# Substitutions in an antibody Fv against an excisionase family protein

The starting design was an antibody Fv modelled against an excisionase family DNA binding domain-containing protein from Bacillota.

Target: MSVPYINYKQLEEFYTIKGTCELFEMSKSELKAACEKYNVQPRQNEIGVYGFVKYDICRLHNLLYYEGRNHDSDVREEDPWA

Starting design: VH: EVQLVESGGGLVQPGGSLRLSCAASEITISNYVMRWVRQAPGKGLEWVSDILASGTINYADSVKGRFSISRDNSKNTMYLQMSDLRAEDTAVYYCARVFVEANNRKDVWGQGTTVTVSS VL: DIQMTQSPASLSASVGDRVTISCQASQDIIDFLNWYQHKPGRAPKLLIFDASKLQTGVPSRFSGSGSGTHFTLTISSLQPEDIATYYCLQHPTPLLTFGGGTKVEIK

This is the structural model for those sequences.
Amino acid sequence: MSVPYINYKQLEEFYTIKGTCELFEMSKSELKAACEKYNVQPRQNEIGVYGFVKYDICRLHNLLYYEGRNHDSDVREEDPWA
Amino acid sequence: EVQLVESGGGLVQPGGSLRLSCAASEITISNYVMRWVRQAPGKGLEWVSDILASGTINYADSVKGRFSISRDNSKNTMYLQMSDLRAEDTAVYYCARVFVEANNRKDVWGQGTTVTVSS
Amino acid sequence: DIQMTQSPASLSASVGDRVTISCQASQDIIDFLNWYQHKPGRAPKLLIFDASKLQTGVPSRFSGSGSGTHFTLTISSLQPEDIATYYCLQHPTPLLTFGGGTKVEIK
């Protein structure tokens, strides 16, 4: 999965789920899958809107930089003799 | 276990070219971020380049336009093509595989290959 | 372009001493900083990732702290095998920068 360049210095303090999808150039389903994989939960802002704070954005972006393809096929942790 | 073996280092004249190889075992390199890091004599570590699983490539400013990272998936080997070599490119070059999980990180490094740029 | 400044450039300490190494970033990097140990003739070894998370297999005498622009690596009780050069690396991708290194020696 390719993630766009993000200048962390210029990020706002909060992004809605829609705003995060736009920032990462992802669908909502792709973002949800990434959040579940990396355990990055949406938060509510002071008016109850779900989204992500700057730290969550940067953490998730950093993790996605290192995300592999066909990752499970190369890791043999499910093989008791591996 | 995952192992990375660099090769292709040697002595080369300024302005010359050299291709380094990083052969991997136990992993499919196209599934991971692969990285080159170098250390010049008496100097610290310097990041050189990454190639991401997606195929996206990033370079340090010091090598942009002169170095080209690539991979050959049929040989499970990453390459660093170095051109227009300069004395300051003299270094030990390490390759690495970066494996990241949500709360864990595993790097695998090769033992390095030496490039000497000298008249 | 993020600059990383390590201090001190070198230090000598006795076995059992507490050793602290600093790393300063030219910009806020949140907690995206790794610490590496590098011994001559060996590959670099990751000790600490994301400022404070201890890598598997690294002795608990190593710890990291800090956020924003100032970070420290601490060795609570220096051992002879800890003789090495230590590097910080910022990794708020895509451009990565090592610090200049801190050489640690035994008196």

Nothing here was measured: the structures and binding effects are all computational predictions. H: and L: mark the binder's heavy and light chains, each numbered sequentially, and target residues have no prefix.

The heavy chain gathered around the target's helical Y65 and Y66 and reached the following loop at R69. The light chain lay against Y5, Y8 and the helix running from Y55 to N62. A script made each variant from the running best, initially this design.

## H:N103G

Given H:N103G, the variant was expected to fall short of the running best in binding. The CDR-H3 asparagine had only grazed R59, and the glycine variant could not be placed reliably, so contacts offered little explanation.

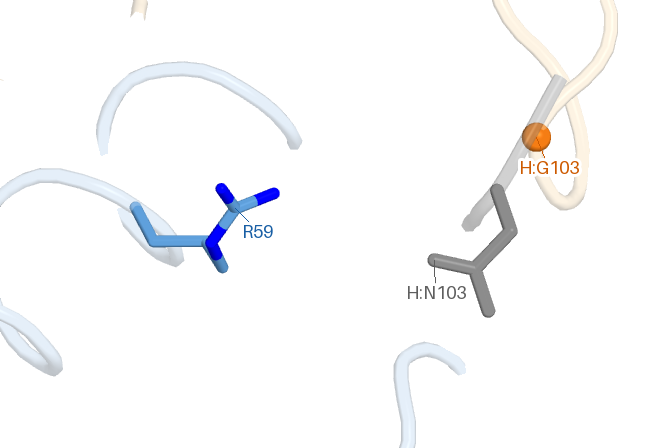
H:N103G near target R59, with the old side chain gray, the new one orange and target residues blue. Throughout, dashed lines are the polar contacts of just the one model drawn; some don't hold up in repeat predictions, and the text doesn't count them.

## H:N31K and L:F32L

Note on H:N31K with L:F32L: predicted binding went down. The lysine kept the backbone-to-backbone hydrogen bond with R69 but lost the asparagine's additional bond. In CDR-L1, leucine retained C58 and N62 but gave up the larger ring's contacts with Y8 and R59. Either loss could have been responsible.

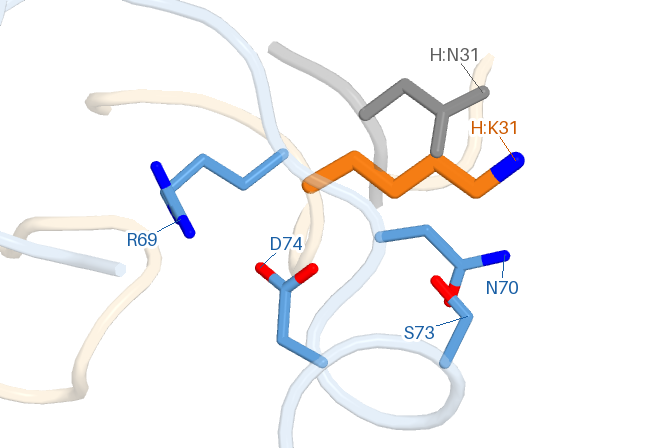
H:N31K beside target R69 and N70.

## H:L52K and H:A102L

With H:L52K and H:A102L, predicted affinity fell. H:L52 had rested on Y65 and H:A102 on Y38, and the variant had no dependable pose. A charge replacing hydrophobic packing, or extra bulk near Y38, may have been the problem.

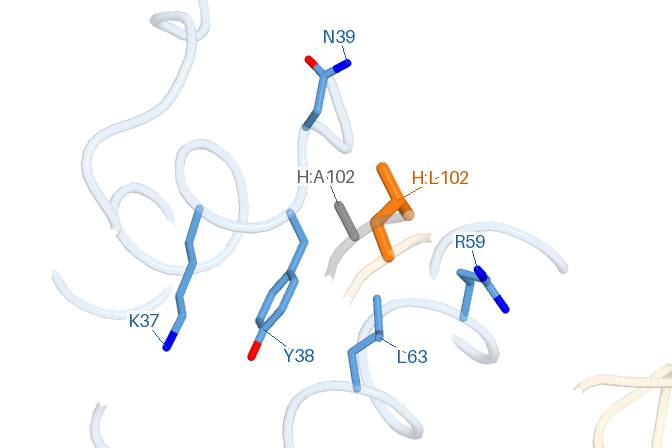
H:A102L near target Y38, R59 and L63.

## H:R35D and H:D50G

Given H:R35D and H:D50G, the variant was expected to bind far more weakly than the running best. H:R35 had hydrogen-bonded to Y66 and H:D50 to Y65. No trustworthy pose emerged, plausibly because both central tyrosines lost polar partners at once.

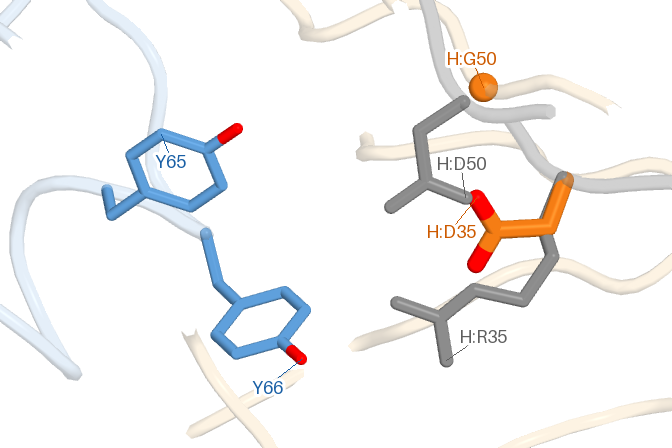
H:R35D and H:D50G with target Y65 and Y66.

## H:N103Y and H:R105F

Note on H:N103Y with H:R105F: predicted binding stayed about level. Both CDR-H3 positions had been marginal contacts. Now the tyrosine bonded to the Y38 backbone and touched L63, while the phenylalanine lay against Y66. Losses elsewhere, including L:D31's hydrogen bond to Y55, may have cancelled those gains.

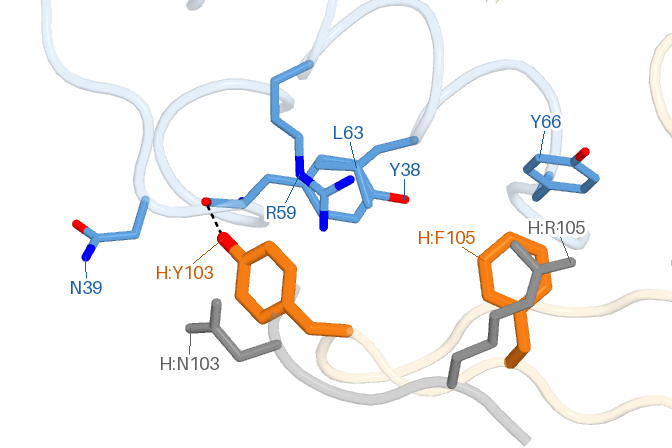
H:N103Y and H:R105F near target Y38, L63 and Y66.

## H:N103G and L:P92S

With H:N103G and L:P92S, predicted affinity rose sharply, and this became the running best. The glycine only brushed Y38 and L63, and the CDR-L3 serine made lighter contact with Y8 than proline had. H:V100 gained L63, while H:A102 and L:T93 lost packing.

More flexible loops may have settled better. Since H:N103G alone had done worse, the serine seemed to matter, either by itself or together with the glycine.

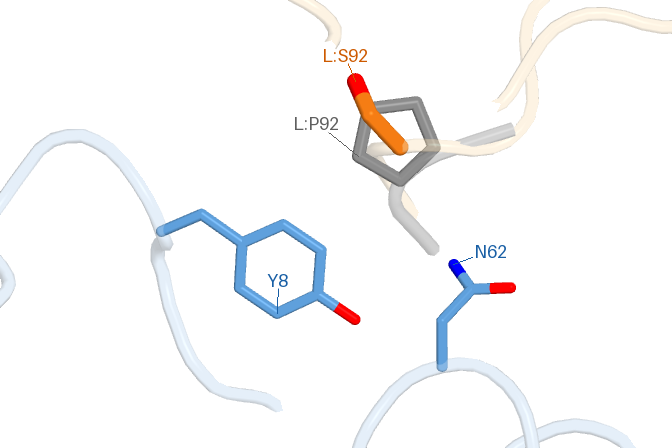
L:P92S beside target Y8 and N62.

## H:Y32N and H:G103N

Given H:Y32N and H:G103N, the variant was expected to roughly equal the running best in binding. Replacing the CDR-H1 tyrosine removed packing on H71 and a hydrogen bond to D74, and the restored H:N103 found no lasting partner. H:V100 lost L63 and H:R105 lost a bond to N62, while H:A102 regained Y38. The contacts did not explain why this cost so little.

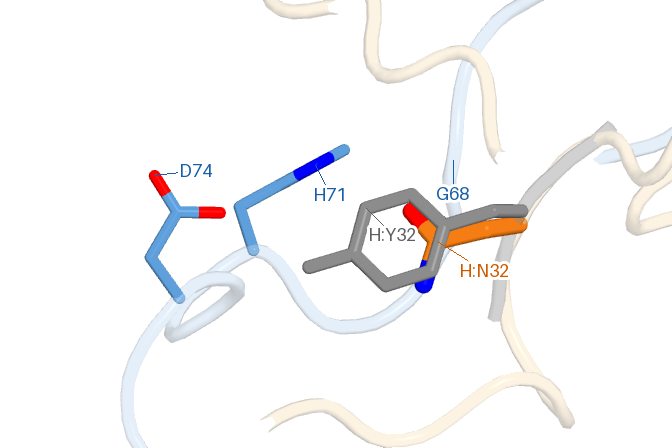
H:Y32N near target G68, H71 and D74.

## L:H91F

Note on L:H91F: predicted binding went up, and the substitution was kept. This CDR-L3 position held its backbone hydrogen bond to N62 but traded the histidine's side-chain bond for packing against N62 and Y66. A nonpolar ring apparently suited the spot beside the tyrosine better.

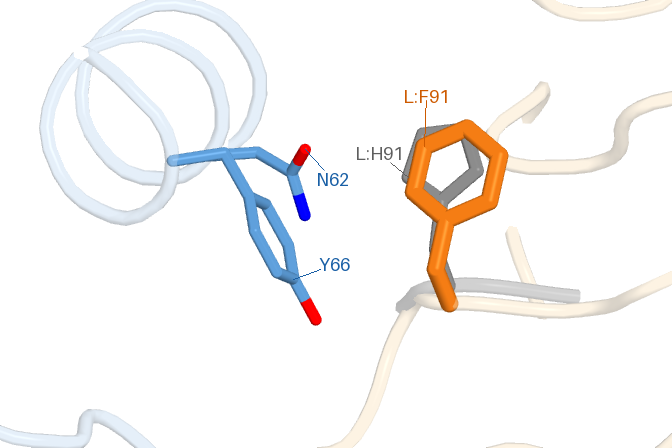
L:H91F with target N62 and Y66.

## H:V33P

With H:V33P, predicted affinity stayed about where it was. Proline kept valine's contact with Y66 and added E67, and H:V100 gained a backbone bond to Y66. However, H:A53 lost its bond to R69 and L:F91 lost Y66, which suggested an even trade.

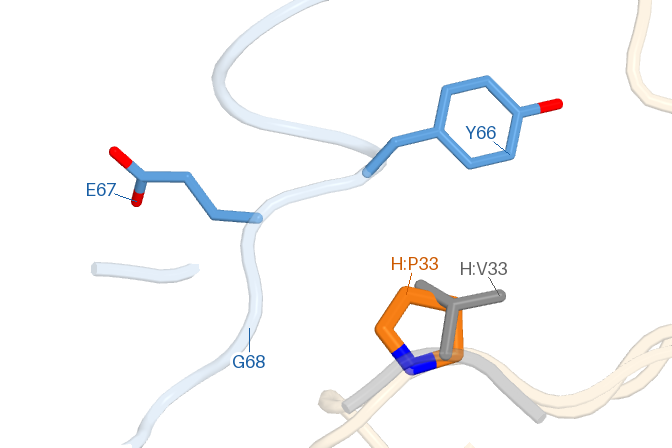
H:V33P beside target Y66, E67 and G68.

## H:V33P and H:V98L

Given H:V33P and H:V98L, the variant was expected to fall far short of the running best in binding. The pose shifted: proline scarcely reached Y66, leucine lost valine's faint contact with it, and H:N31 and H:A53 lost their backbone bonds to R69. Proline alone had been tolerated, which implicated the larger leucine, at least in this pairing.

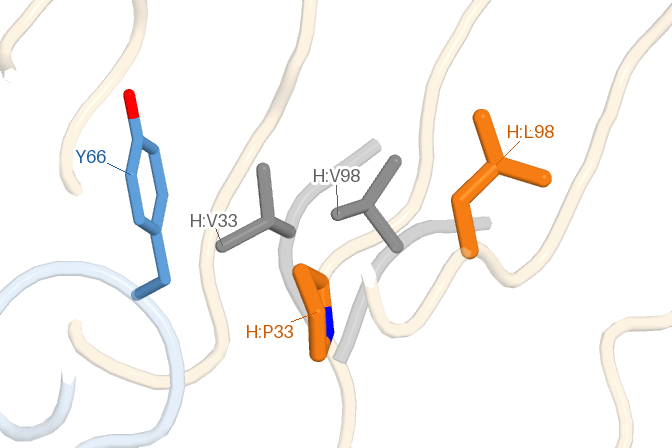
H:V33P and H:V98L near target Y66.

## H:R105F and L:P94T

Note on H:R105F with L:P94T: predicted binding dropped steeply. In the running best, H:R105 hydrogen-bonded to N62 and L:P94 sat against Y5; the variant could not be positioned with confidence. H:R105F had appeared in a neutral pair before that bond existed, so either substitution could have been at fault here.

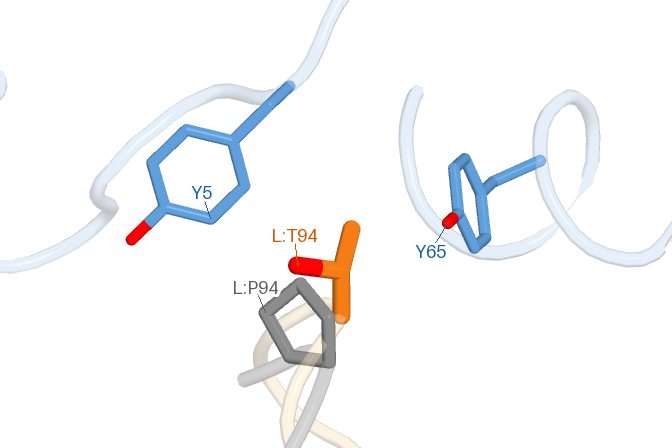
L:P94T near target Y5 and Y65.

## H:F99T and L:L95T

With H:F99T and L:L95T, predicted affinity rose, and both were carried forward. The phenylalanine had only skimmed Y66 and H71, and neither the leucine nor the new threonines touched the target consistently. Contacts did not account for the gain, though smaller side chains might have helped the two CDR3 loops settle.

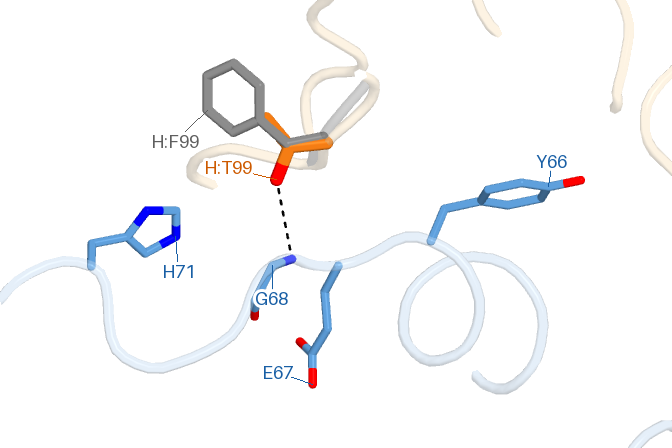
H:F99T near target Y66 and H71.

## H:I27D

Given H:I27D, the variant was expected to bind about as well as the running best. The CDR-H1 isoleucine had just reached D74, whereas aspartate made no stable contact. H:Y32 also let go of H71 and D74, suggesting that this edge contributed little.

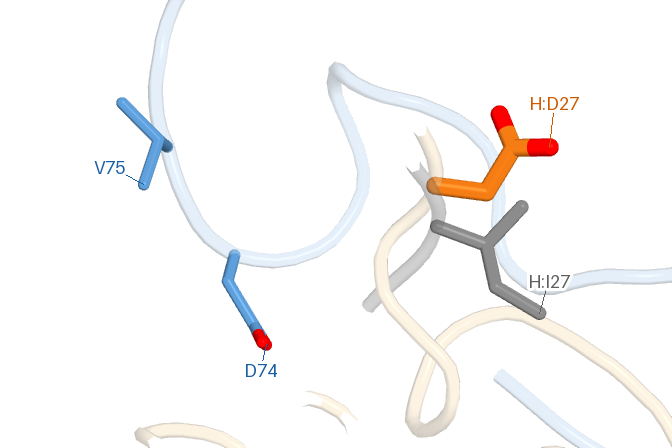
H:I27D near target D74 and V75.

## H:Y32Q and H:V33Y

Note on H:Y32Q with H:V33Y: predicted binding hardly moved. Glutamine exchanged the tyrosine's contacts with G68, H71 and D74 for a hydrogen bond to the R69 backbone. H:Y33 lay against Y66 as valine had, so the larger ring seemed to be accommodated.

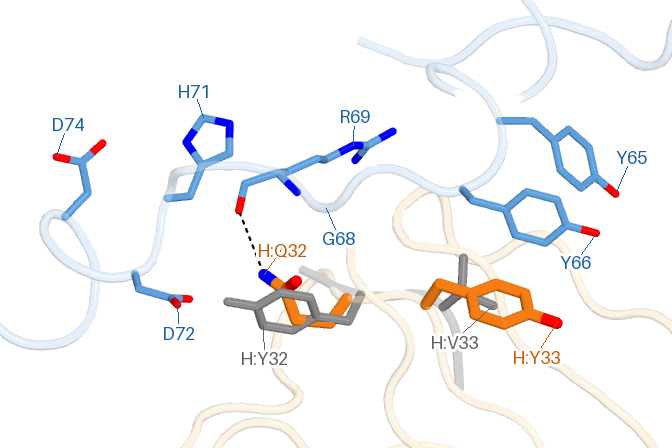
H:Y32Q and H:V33Y with target Y66, R69, H71 and D74.

## H:R105P

With H:R105P, predicted affinity fell sharply. The hydrogen bond to N62 disappeared, and H:V100 lost Y38 and E67 despite gaining a backbone bond to Y66. Proline probably both removed a useful donor and bent CDR-H3.

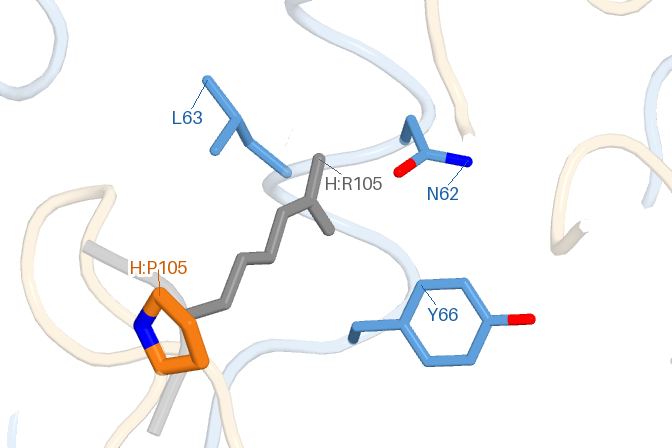
H:R105P near target N62, L63 and Y66.

## H:S54P

Given H:S54P, the variant was expected to roughly match the running best in binding. The CDR-H2 serine had brushed S2 and R69, and proline sat more closely against S2. That extra contact with the target's N-terminal loop apparently counted for little.

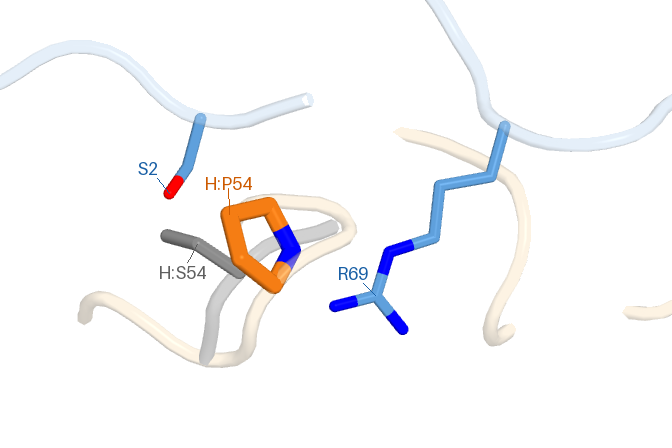
H:S54P beside target S2 and R69.

## H:S30D

Note on H:S30D: predicted binding was essentially unchanged. The CDR-H1 serine had grazed R69, but aspartate formed no salt bridge with it or any other lasting contact. H:Y32 again lost H71 and D74 without evident cost.

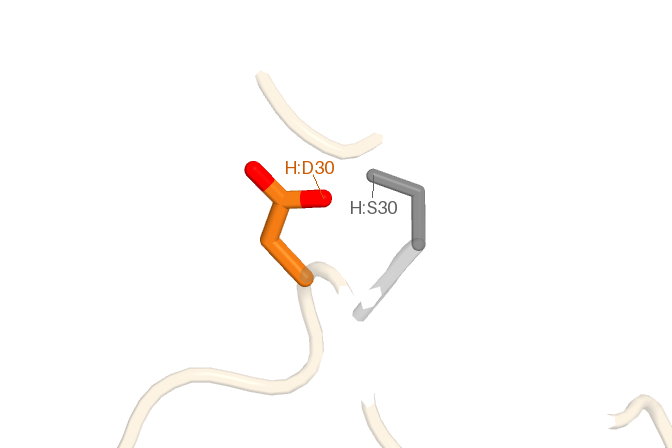
H:S30D, with no target residue close enough to be drawn.

## The overall best and what this target wants

The best design carried H:F99T, H:N103G, L:H91F, L:P92S and L:L95T. It had a confidently modelled interface and was predicted to bind far better than the start.

Final design: VH: EVQLVESGGGLVQPGGSLRLSCAASEITISNYVMRWVRQAPGKGLEWVSDILASGTINYADSVKGRFSISRDNSKNTMYLQMSDLRAEDTAVYYCARVTVEAGNRKDVWGQGTTVTVSS VL: DIQMTQSPASLSASVGDRVTISCQASQDIIDFLNWYQHKPGRAPKLLIFDASKLQTGVPSRFSGSGSGTHFTLTISSLQPEDIATYYCLQFSTPTLTFGGGTKVEIK

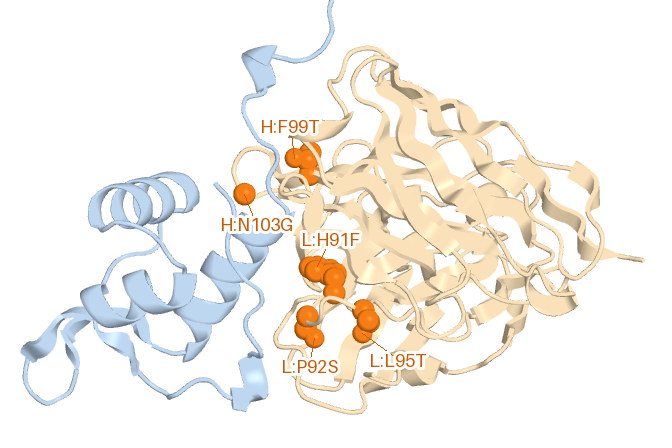
The final complex, with the target pale blue, the binder pale orange and side chains that differ from the start shown as orange spheres.

The predictions favored nonpolar packing along the target's N62 to Y66 stretch, supported by hydrogen bonds. That meant phenylalanine at L:91 against N62 and Y66, arginine at H:105 bonding to N62, and H:V100 spanning Y38, L63, Y66 and E67. Around that core, the best model retained H:L52 and H:N58 on Y65, H:N31's backbone on R69, L:F32 across Y8, C58, R59 and N62, and L:P94 on Y5, although none of these was changed alone.

Small residues were favored in the CDR3 loops, as pairs: H:G103 with L:S92, and H:T99 with L:T95. H:27, H:30, H:32, H:33 and H:54 tolerated the changes tried, with no predicted gain apart from the pose-sensitive case of proline at H:33, which was neutral alone and part of a poor pair.

The predictions argued against proline at H:105, extra bulk at H:98 alongside H:P33, and replacing H:R35 and H:D50 together. Adding contacts was no guide by itself, since the largest predicted gain came from residues that hardly touched the target.